How does an antibody grip a surface where charged lysines, greasy side chains and backbone polar groups lie close together? Burying any polar group costs water contacts that a partner must repay. The target posing this problem is the bacterial large ribosomal subunit protein uL23.

Target: MSNYKVIKTVVLTEKSSAAMEDQNKYTFKVASSANKIEIANAVQKIFNVKVQSVNTMNYTGKKKRQRTAMAGKKANWKKAIVTLKSGEIINLY

Starting antibody Fv: VH: QVQLVQSGAEVKKPGASVKVSCKASGYTSTDYTFNWVRQAPGQGLEWMGEILGFINKIYYDEKFQGRVTMTRDTSISTAYMELSRLRSDDTAVYYCARDDMDDDDDELYWGQGTTVTVSS VL: DIQMTQSPSFLSASVGDRVTITCRASQSIQNDLAWYQQKPEKAPKRLIYKASSLDSGVPSRFSGSGSGTEFTLTISSLQPEDFATYYCQQEYVPQQTFGQGTKLEIK

Backbone model:
């Protein structure tokens, strides 16, 4: 997996959409192993923008109990809130 | 496990266009990347472009810019690569490769390849 | 574009030999390098990602090392099924590039 593919998906909720419009903050699901520097570099390379800051939050995967013979754990994941430098914008649509 | 099935072999004349499809079966995430790679007879691998599905952003190699169009239809889990103004040196096997972005496992799946022959 | 140069272009070796293939990038790509094996008339198969991480189902005789601009694929004990062409690929930027390939023949 390349450094720019540490970005897994865009998180689109009412809260994250408002943060994009009001505060130039973009929310992503990222690889659990990614650090803030890797995330900033990935966003800059993918979107050709300059990043001001990155904040991250770690989440633990929960055990899946659907089938006793196939018991498994969902993978850990990380949320990143990326603030762009003034004048930068990402068009997600 | 995801399998990628590509459309069948094509024979084209110079100046024509070809559209190769790549359908994913099994898992149907919309947050994926598709890569297109070709290989002319006796030659190495040549990256053509990539769709980053989670943001609908497309990157093309400069060599193909203006002749290649990559699209997808997420309702049928299918990616497409269309190459226009074909010439004889476009004769190659065309591969799709998919990286599922919503899976924590880093897995890369390949299609079986599609032979495109361009001859006058 | 980031250029990837492999060496050697052709390599002949015996079963049991230790084989080393080198890939050089025209600028630093950190550890964003993958190694692929391709057999005739087959799709490529990824062996290594992130320069040194072994892909699922790949035999442990394959290993990768390096960072920045210089990278190495090593086969510690060559097997008959390792006859193939090997490619490196940078994934540091979205505009990806393959090396020209190394054809490995078994004596």
């Amino acid at each position: 997996m390349s450094n720019y593919k540490v970005i897994k998906t865009v998180v689109l909720t009412e809260k994250s959409s408002a943060a994009m419009e009001d505060q130039n903050k973009y929310t992503f699901k990222v690889a659990s192993s990614a650090n803030k520097i890797e995330i900033a570099n990935a966003v800059q390379k993918i979107f050709n923008v300059k990043v001001q800051s990155v904040n991250t939050m770690n989440y633990t995967g929960k055990k899946k109990r659907q089938r006793t013979a196939m018991a498994g754990k969902k993978a850990n994941w990380k949320k990143a809130i990326v603030t762009l430098k003034s004048g930068e914008i990402i068009n997600l649509y | 496990q995801v399998q990628l099935v590509q459309s069948g072999a094509e024979v084209k004349k110079p100046g024509a266009s070809v559209k190769v499809s790549c359908k994913a079966s099994g898992y149907t995430s919309t947050d994926y990347t598709f890569n297109w790679v070709r290989q002319a007879p006796g030659q190495g691998l040549e990256w053509m472009g990539e769709i980053l599905g989670f943001i609908n952003k497309i990157y093309y190699d400069e060599k193909f810019q203006g002749r290649v169009t990559m699209t997808r239809d997420t309702s049928i889990s299918t990616a497409y690569m269309e190459l226009s103004r074909l010439r004889s040196d476009d004769t190659a096997v065309y591969y799709c490769a998919r990286d599922d972005m919503d899976d924590d496992d880093d897995e890369l799946y390949w299609g079986q390849g599609t032979t495109v022959t361009v001859s006058s | 574009d980031i250029q990837m140069t492999q060496s050697p272009s052709f390599l002949s070796a015996s079963v049991g030999d230790r084989v080393t293939i080198t890939c050089r990038a025209s600028q630093s790509i950190q550890n964003d390098l993958a190694w692929y094996q391709q057999k005739p008339e087959k799709a490529p198969k990824r062996l290594i990602y992130k320069a040194s991480s072994l892909d699922s189902g790949v035999p442990s005789r394959f290993s990768g090392s390096g960072s920045g601009t210089e990278f190495t694929l090593t086969i510690s004990s060559l097997q008959p099924e390792d006859f193939a062409t090997y490619y490196c690929q940078q994934e540091y930027v979205p505009q990806q590039t393959f090396g020209q390939g190394t054809k490995l023949e078994i004596k």

All structures and binding changes here are computed predictions, not measurements. Numbering is sequential along each chain; antibody residues are marked VH or VL, and unmarked residues belong to the target. Each candidate is built on the baseline, the best design so far.

What follows from VH p.Glu50Arg with VL p.Asp32Glu/p.Tyr92Phe? VH Glu50 hydrogen-bonds to Tyr4 and pairs with Lys5, VL Asp32 contacts Ser2 and Asn3, and VL Tyr92 hydrogen-bonds to Lys45.

Result: A predicted loss, with no reliable pose. Arginine may repel Lys5.

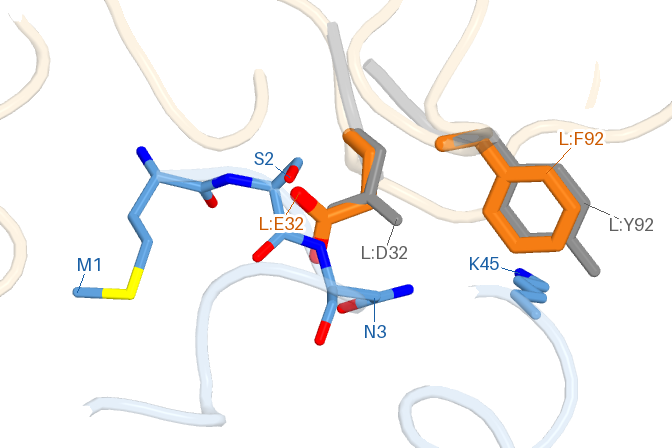
VL p.Asp32Glu/p.Tyr92Phe overlaid on the baseline pose near Asn3 and Lys45, with old side chains gray, new ones orange and target residues blue. Dashes in these pictures mark polar contacts in a single prediction; a bond that most other predictions lack is treated as absent in the text.

How does VH p.Asp31His/p.Ile55Val/p.Ile58Leu with VL p.Glu91Arg fare? VH Asp31 hydrogen-bonds to Thr9, VH Ile55 meets Phe47, VH Ile58 has no regular partner, and VL Glu91 touches Ser2.

Result: Predicted affinity is higher, and all four replacements carry forward. In a shifted pose, VH His31 hydrogen-bonds to the Tyr4 and Ile7 backbone, VH Val55 keeps Phe47, and VL Arg91 grazes Met1 and Tyr4. VH Thr33, VH Phe54 and VH Met101 close around Tyr4, perhaps outweighing a lost salt bridge from VH Asp99 to Lys5.

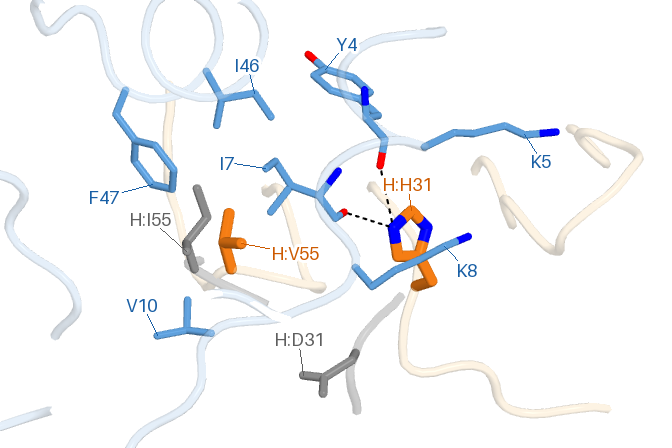
VH p.Asp31His/p.Ile55Val with Tyr4, Ile7, Lys8 and Phe47.

What about VH p.Glu50Phe/p.Phe54Tyr/p.Tyr59Met with VL p.Tyr92Leu? VH Glu50 and VH Phe54 contact Tyr4, VH Tyr59 hydrogen-bonds to the Ile46 backbone, and VL Tyr92 rests on Lys45.

Result: A large predicted loss. No dependable pose emerges, but removing two hydrogen-bonding side chains plausibly contributes.

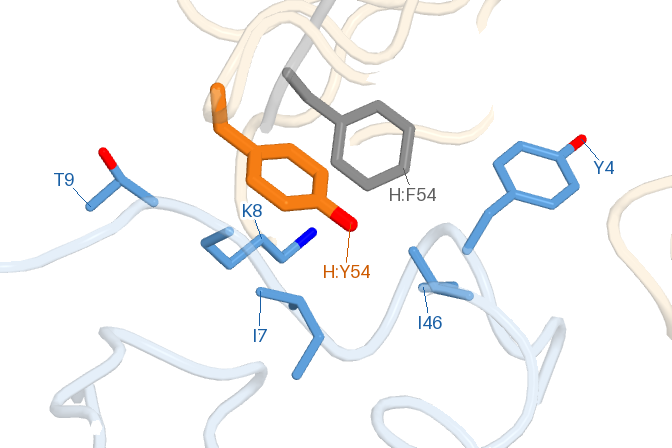
VH p.Phe54Tyr with Tyr4, Ile7 and Ile46.

Does VH p.Lys57Tyr/p.Met101Tyr with VL p.Arg91Leu help or hurt? VH Lys57 brushes Ile46 and Phe47, VH Met101 lies against Tyr4, and VL Arg91 makes only glancing contact.

Result: It is predicted to bind far worse and cannot be placed confidently. A ring at VH 101 may crowd Tyr4.

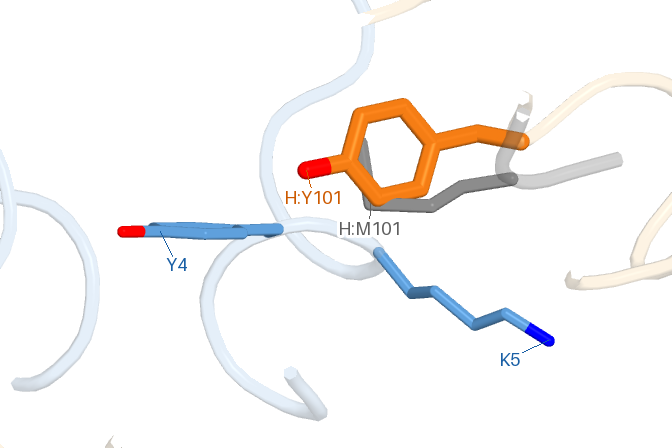
VH p.Met101Tyr overlaid near Tyr4 and Lys5.

What happens with VH p.Asn56His/p.Asp103Lys and VL p.Arg91Lys/p.Tyr92Pro? VH Asn56 hydrogen-bonds to the Tyr93 backbone, and the VH Asp103 backbone to Lys5; the VL pair respectively graze Tyr4 and touch Lys45.

Result: Predicted affinity is much lower, and the pose is uncertain. Added positive charge near target lysines, or a loop distorted by proline, could be responsible.

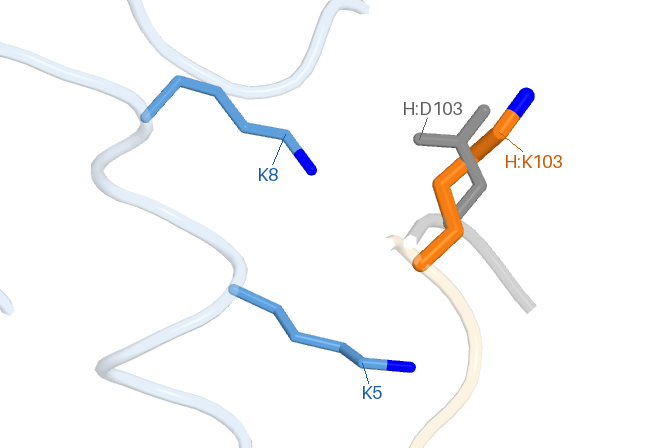
VH p.Asp103Lys overlaid near Lys5 and Lys8.

How does VH p.Phe54Val/p.Asp102Gln/p.Asp104Leu with VL p.Arg91Leu compare? VH Phe54 nestles against Tyr4, Ile7 and Ile46; the others touch little or nothing.

Result: It is predicted to be strongly deleterious, with no settled pose. Valine probably cannot fill the ring's space.

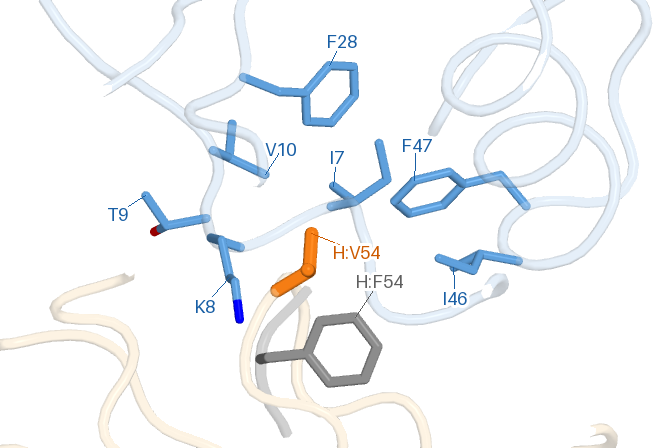
VH p.Phe54Val with Ile7, Val10 and Ile46.

What does VH p.Tyr59Phe/p.Asp104Thr with VL p.Asp32Thr do? VH Tyr59 and VL Asp32 hydrogen-bond to the backbones of Ile46 and Met1, respectively, while VH Asp104 skims Lys5.

Result: It is predicted to diminish binding sharply. The pose is unresolved, but phenylalanine lacks the hydroxyl that reaches Ile46, a likely cost.

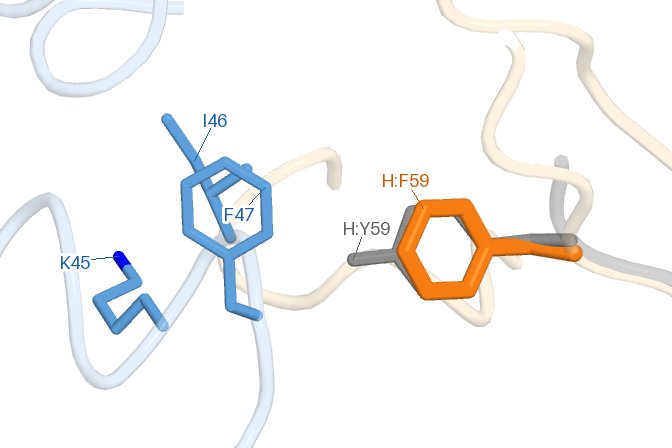
VH p.Tyr59Phe overlaid near Ile46 and Phe47.

Where does VH p.Thr33Leu/p.Glu50Phe/p.Phe54Met with VL p.Tyr92Glu lead? All three VH residues contact Tyr4, and VL Tyr92 contacts Lys45.

Result: A predicted loss. The pose shifts: VH Phe50 meets Tyr4, VH Leu33 scarcely reaches it, VH Met54 moves to Thr9 and Val10, and VL Glu92 pairs with Lys5. These contacts apparently fail to repay lost hydrogen bonds to the Tyr4 and Ile46 backbones.

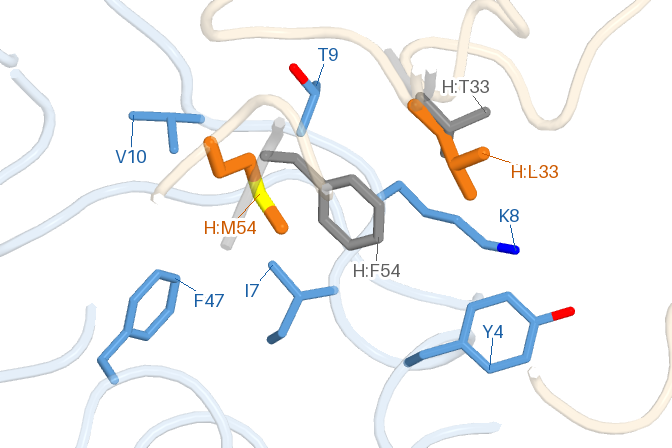
VH p.Thr33Leu/p.Phe54Met near Tyr4, Thr9 and Val10, with the old binder overlaid on the new pose.

What comes of VH p.Glu50Asp/p.Asp99Lys with VL p.Asp32Thr/p.Tyr92Phe? VH Glu50 hydrogen-bonds to Tyr4, VH Asp99 grazes Met1, VL Asp32 engages the Met1 backbone, and VL Tyr92 touches Lys45.

Result: The candidate is predicted to bind much worse, without a credible pose. Aspartate keeps the charge but may fall short of Tyr4.

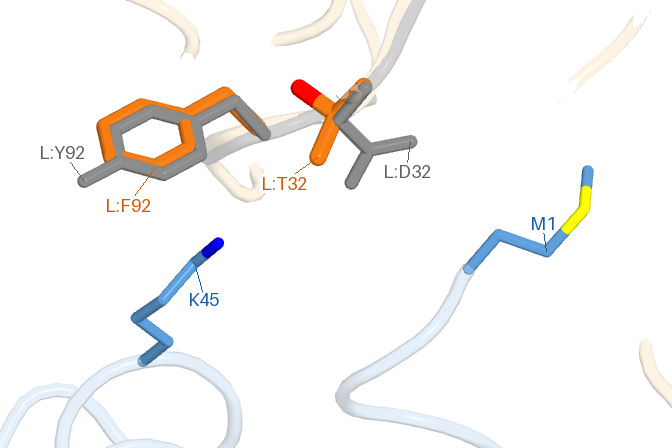
VL p.Asp32Thr/p.Tyr92Phe overlaid near Met1 and Lys45.

How about VH p.Asp106Ala with VL p.Tyr49Asp/p.Lys50Asn? VH Asp106 forms a salt bridge with Lys5, VL Lys50 touches Ser2, and framework VL Tyr49 has no lasting target contact.

Result: A steep predicted loss, with no trustworthy pose. Removing a countercharge for Lys5 is one likely cause.

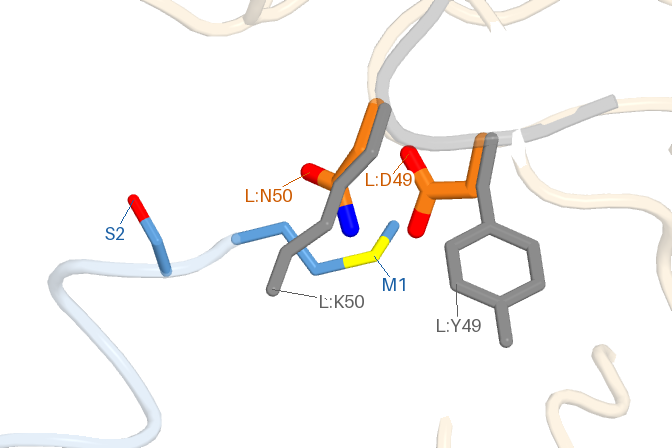
VL p.Tyr49Asp/p.Lys50Asn overlaid near Met1 and Ser2.

What is the effect of VH p.Lys57Arg/p.Met101Phe/p.Asp105Lys? VH Lys57 brushes Ile46 and Phe47, VH Met101 contacts Tyr4, and VH Asp105 skims Lys5.

Result: Predicted affinity is lower, although VH Arg57 lies on Phe47 and VH Phe101 on Tyr4 and Lys5. VH Lys105 finds no steady partner. These contacts do not explain the loss; charge repulsion might.

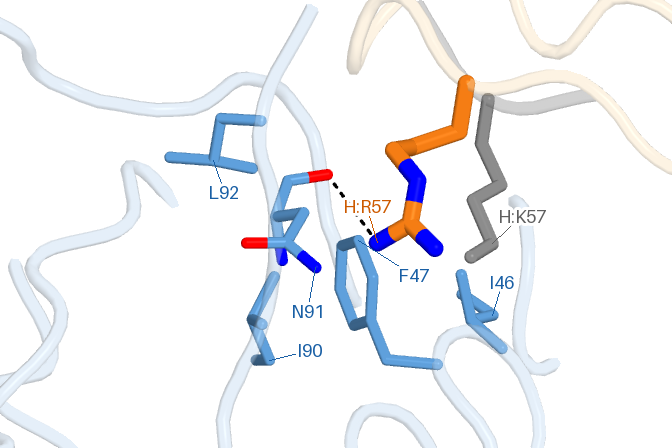
VH p.Lys57Arg with Ile46, Phe47 and Leu92.

Which way does VH p.Phe54Val/p.Asp103Pro/p.Asp105Gly go? VH Phe54 contacts Tyr4, Ile7 and Ile46, while the VH Asp103 backbone hydrogen-bonds to Lys5, which VH Asp105 grazes.

Result: It is predicted to be highly deleterious, leaving placement unclear. Both the missing ring and a reshaped, less acidic CDR-H3 could matter.

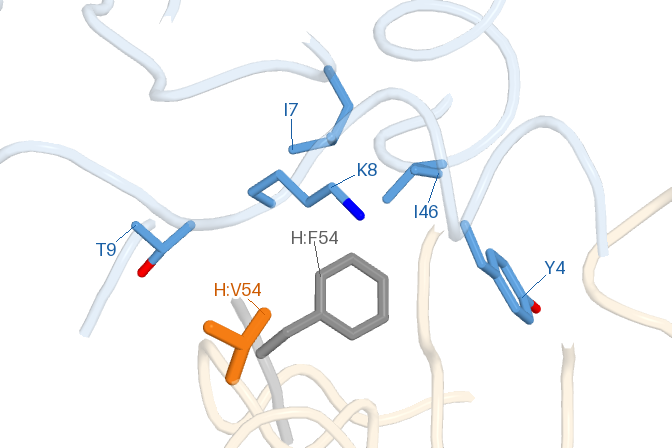
VH p.Phe54Val overlaid near Tyr4, Ile7 and Ile46.

What changes with VH p.His31Glu/p.Tyr59Asn/p.Asp106Ser? VH His31 hydrogen-bonds to the Tyr4 and Ile7 backbone, VH Tyr59 to that of Ile46, and VH Asp106 pairs with Lys5.

Result: Predicted affinity is far lower, with no convincing pose, perhaps because three polar anchors change together.

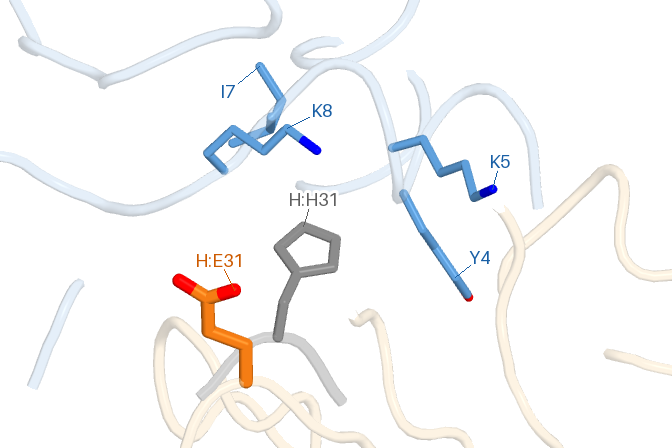
VH p.His31Glu overlaid near Tyr4, Ile7 and Lys8.

How does VH p.Gly53Ala/p.Lys57Tyr/p.Asp100Glu fare? VH Lys57 brushes Ile46 and Phe47; the other two lack steady contacts.

Result: A large predicted gain, and all three replacements join the baseline. VH Tyr57 settles against Phe47, Ile90, Asn91 and Leu92, VH Ala53 grazes Tyr93, and VH Glu100 has no regular partner. VH Ile51 now meets Tyr93, VH Asn56 meets Val10, and VH Phe54 gains a backbone-to-backbone hydrogen bond with Val10. A ring probably suits this largely hydrophobic patch better than lysine or arginine. Yet the same tyrosine appears earlier in a large predicted loss, so its companions matter.

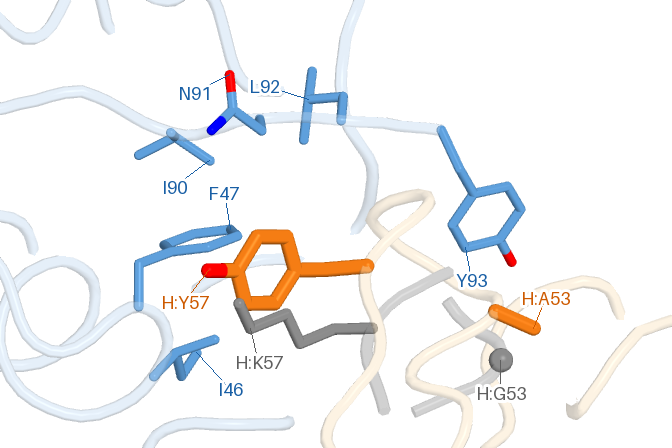
VH p.Gly53Ala/p.Lys57Tyr with Phe47, Ile90, Leu92 and Tyr93.

What follows from VH p.Glu50Asn/p.Leu52Glu/p.Tyr57Thr? The first two positions contact Tyr4, and VH Tyr57 covers Phe47 and Ile90 through Leu92.

Result: It is predicted to diminish binding greatly, with no firm pose. Threonine likely covers too little, and glutamate may bury a charge beside Tyr4.

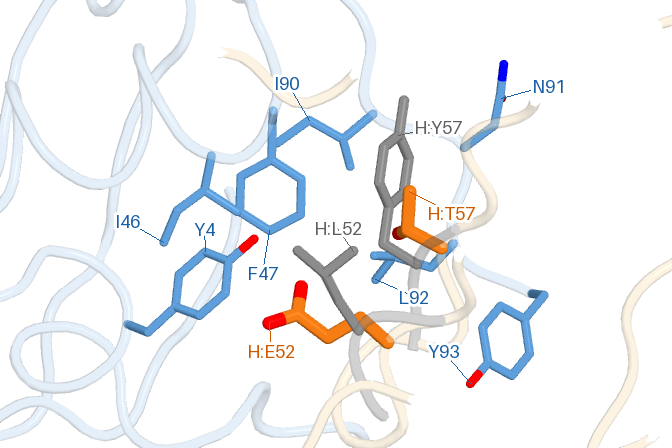
VH p.Leu52Glu/p.Tyr57Thr overlaid near Tyr4, Phe47 and Leu92.

Does VH p.Glu50Arg/p.Tyr57Phe/p.Tyr59Phe/p.Asp103Tyr help or hurt? In order, the original residues engage Tyr4, the Phe47 patch, the Ile46 and Phe47 backbone, and Lys8 through a salt bridge.

Result: A large predicted loss, and the pose is doubtful. Losing two acids and two hydroxyls probably strips away polar contacts.

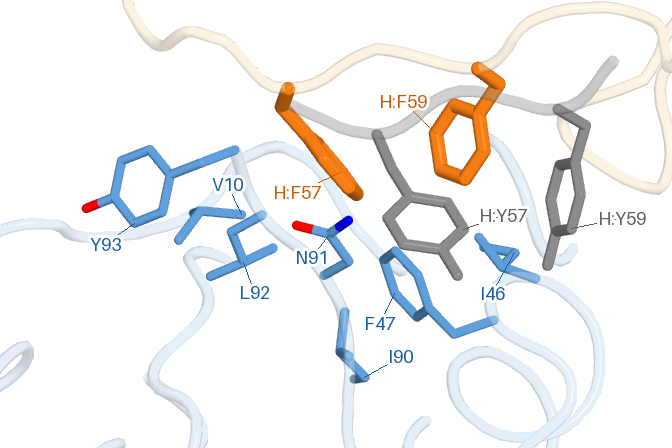
VH p.Tyr57Phe/p.Tyr59Phe with Ile46, Phe47 and Leu92.

What about VH p.His31Ile/p.Leu52Val/p.Ala53Val/p.Phe54Ile? VH His31 hydrogen-bonds to the target backbone, VH Leu52 and VH Phe54 press on Tyr4, and VH Ala53 grazes Tyr93.

Result: It is predicted to bind far worse, without a reliable pose. Isoleucine cannot supply histidine's side-chain hydrogen bonds, and beta-branched residues may fit CDR-H2 poorly.

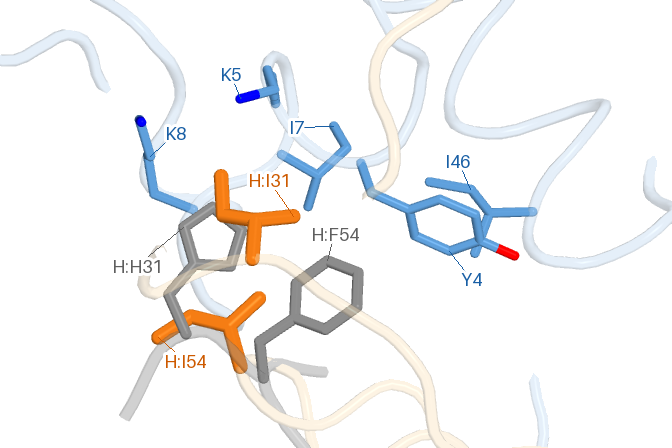
VH p.His31Ile/p.Phe54Ile with Tyr4, Ile7 and Lys8.

What happens with VH p.Tyr57Lys/p.Met101Tyr and VL p.Asn31Ser/p.Arg91Glu? VH Tyr57 covers the Phe47 patch, VH Met101 contacts Tyr4, VL Arg91 skims it, and VL Asn31 has no steady partner.

Result: Predicted affinity is much lower. In a shifted pose, VH Lys57 meets Ile46, VH Tyr101 meets Lys5, and VL Glu91 hydrogen-bonds to Ser2. VH Asp99 regains Lys5, apparently too little to offset the missing VH Tyr57 ring and lost VH His31 hydrogen bonds.

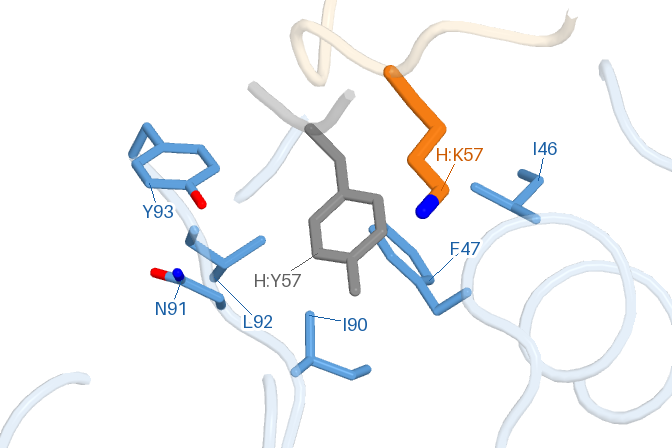
VH p.Tyr57Lys with Ile46, Phe47 and Leu92.

The best design overall carries VH p.Asp31His/p.Gly53Ala/p.Ile55Val/p.Lys57Tyr/p.Ile58Leu/p.Asp100Glu and VL p.Glu91Arg, and is predicted to bind far better than the start.

Final sequence: VH: QVQLVQSGAEVKKPGASVKVSCKASGYTSTHYTFNWVRQAPGQGLEWMGEILAFVNYLYYDEKFQGRVTMTRDTSISTAYMELSRLRSDDTAVYYCARDEMDDDDDELYWGQGTTVTVSS VL: DIQMTQSPSFLSASVGDRVTITCRASQSIQNDLAWYQQKPEKAPKRLIYKASSLDSGVPSRFSGSGSGTEFTLTISSLQPEDFATYYCQQRYVPQQTFGQGTKLEIK

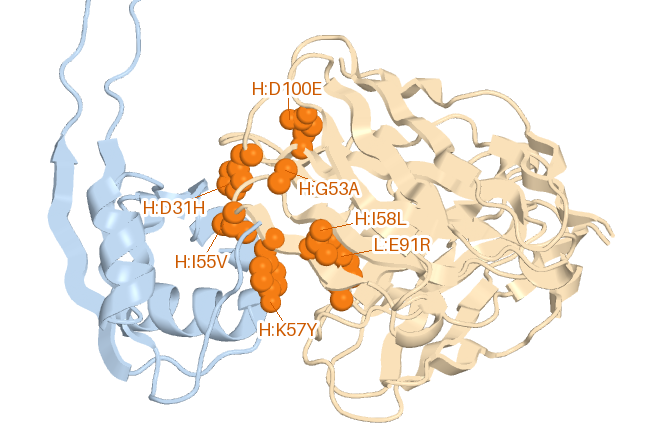
The final complex, with the target pale blue, the binder pale orange and side chains that differ from the start as orange spheres.

The predictions favor an interface carried mainly by VH, although no replacement is tested alone, so individual roles remain inferences. Tyr4 appears to want a hydrogen-bonding glutamate at VH 50 and a snug enclosure of VH Thr33, VH Leu52, VH Phe54 and VH Met101. The hydrophobic patch around Phe47 suits an aliphatic residue at VH 55 and tyrosine at VH 57. The target's backbone finds partners in the VH His31 and VH Tyr59 side chains and the CDR-H2 main chain, while acids at VH 103 and VH 106 answer Lys8 and Lys5, and VL Tyr92 rests on Lys45. The predictions disfavor adding positive charge to CDR-H3, removing those hydrogen-bonding groups, and resizing the side chains around Tyr4.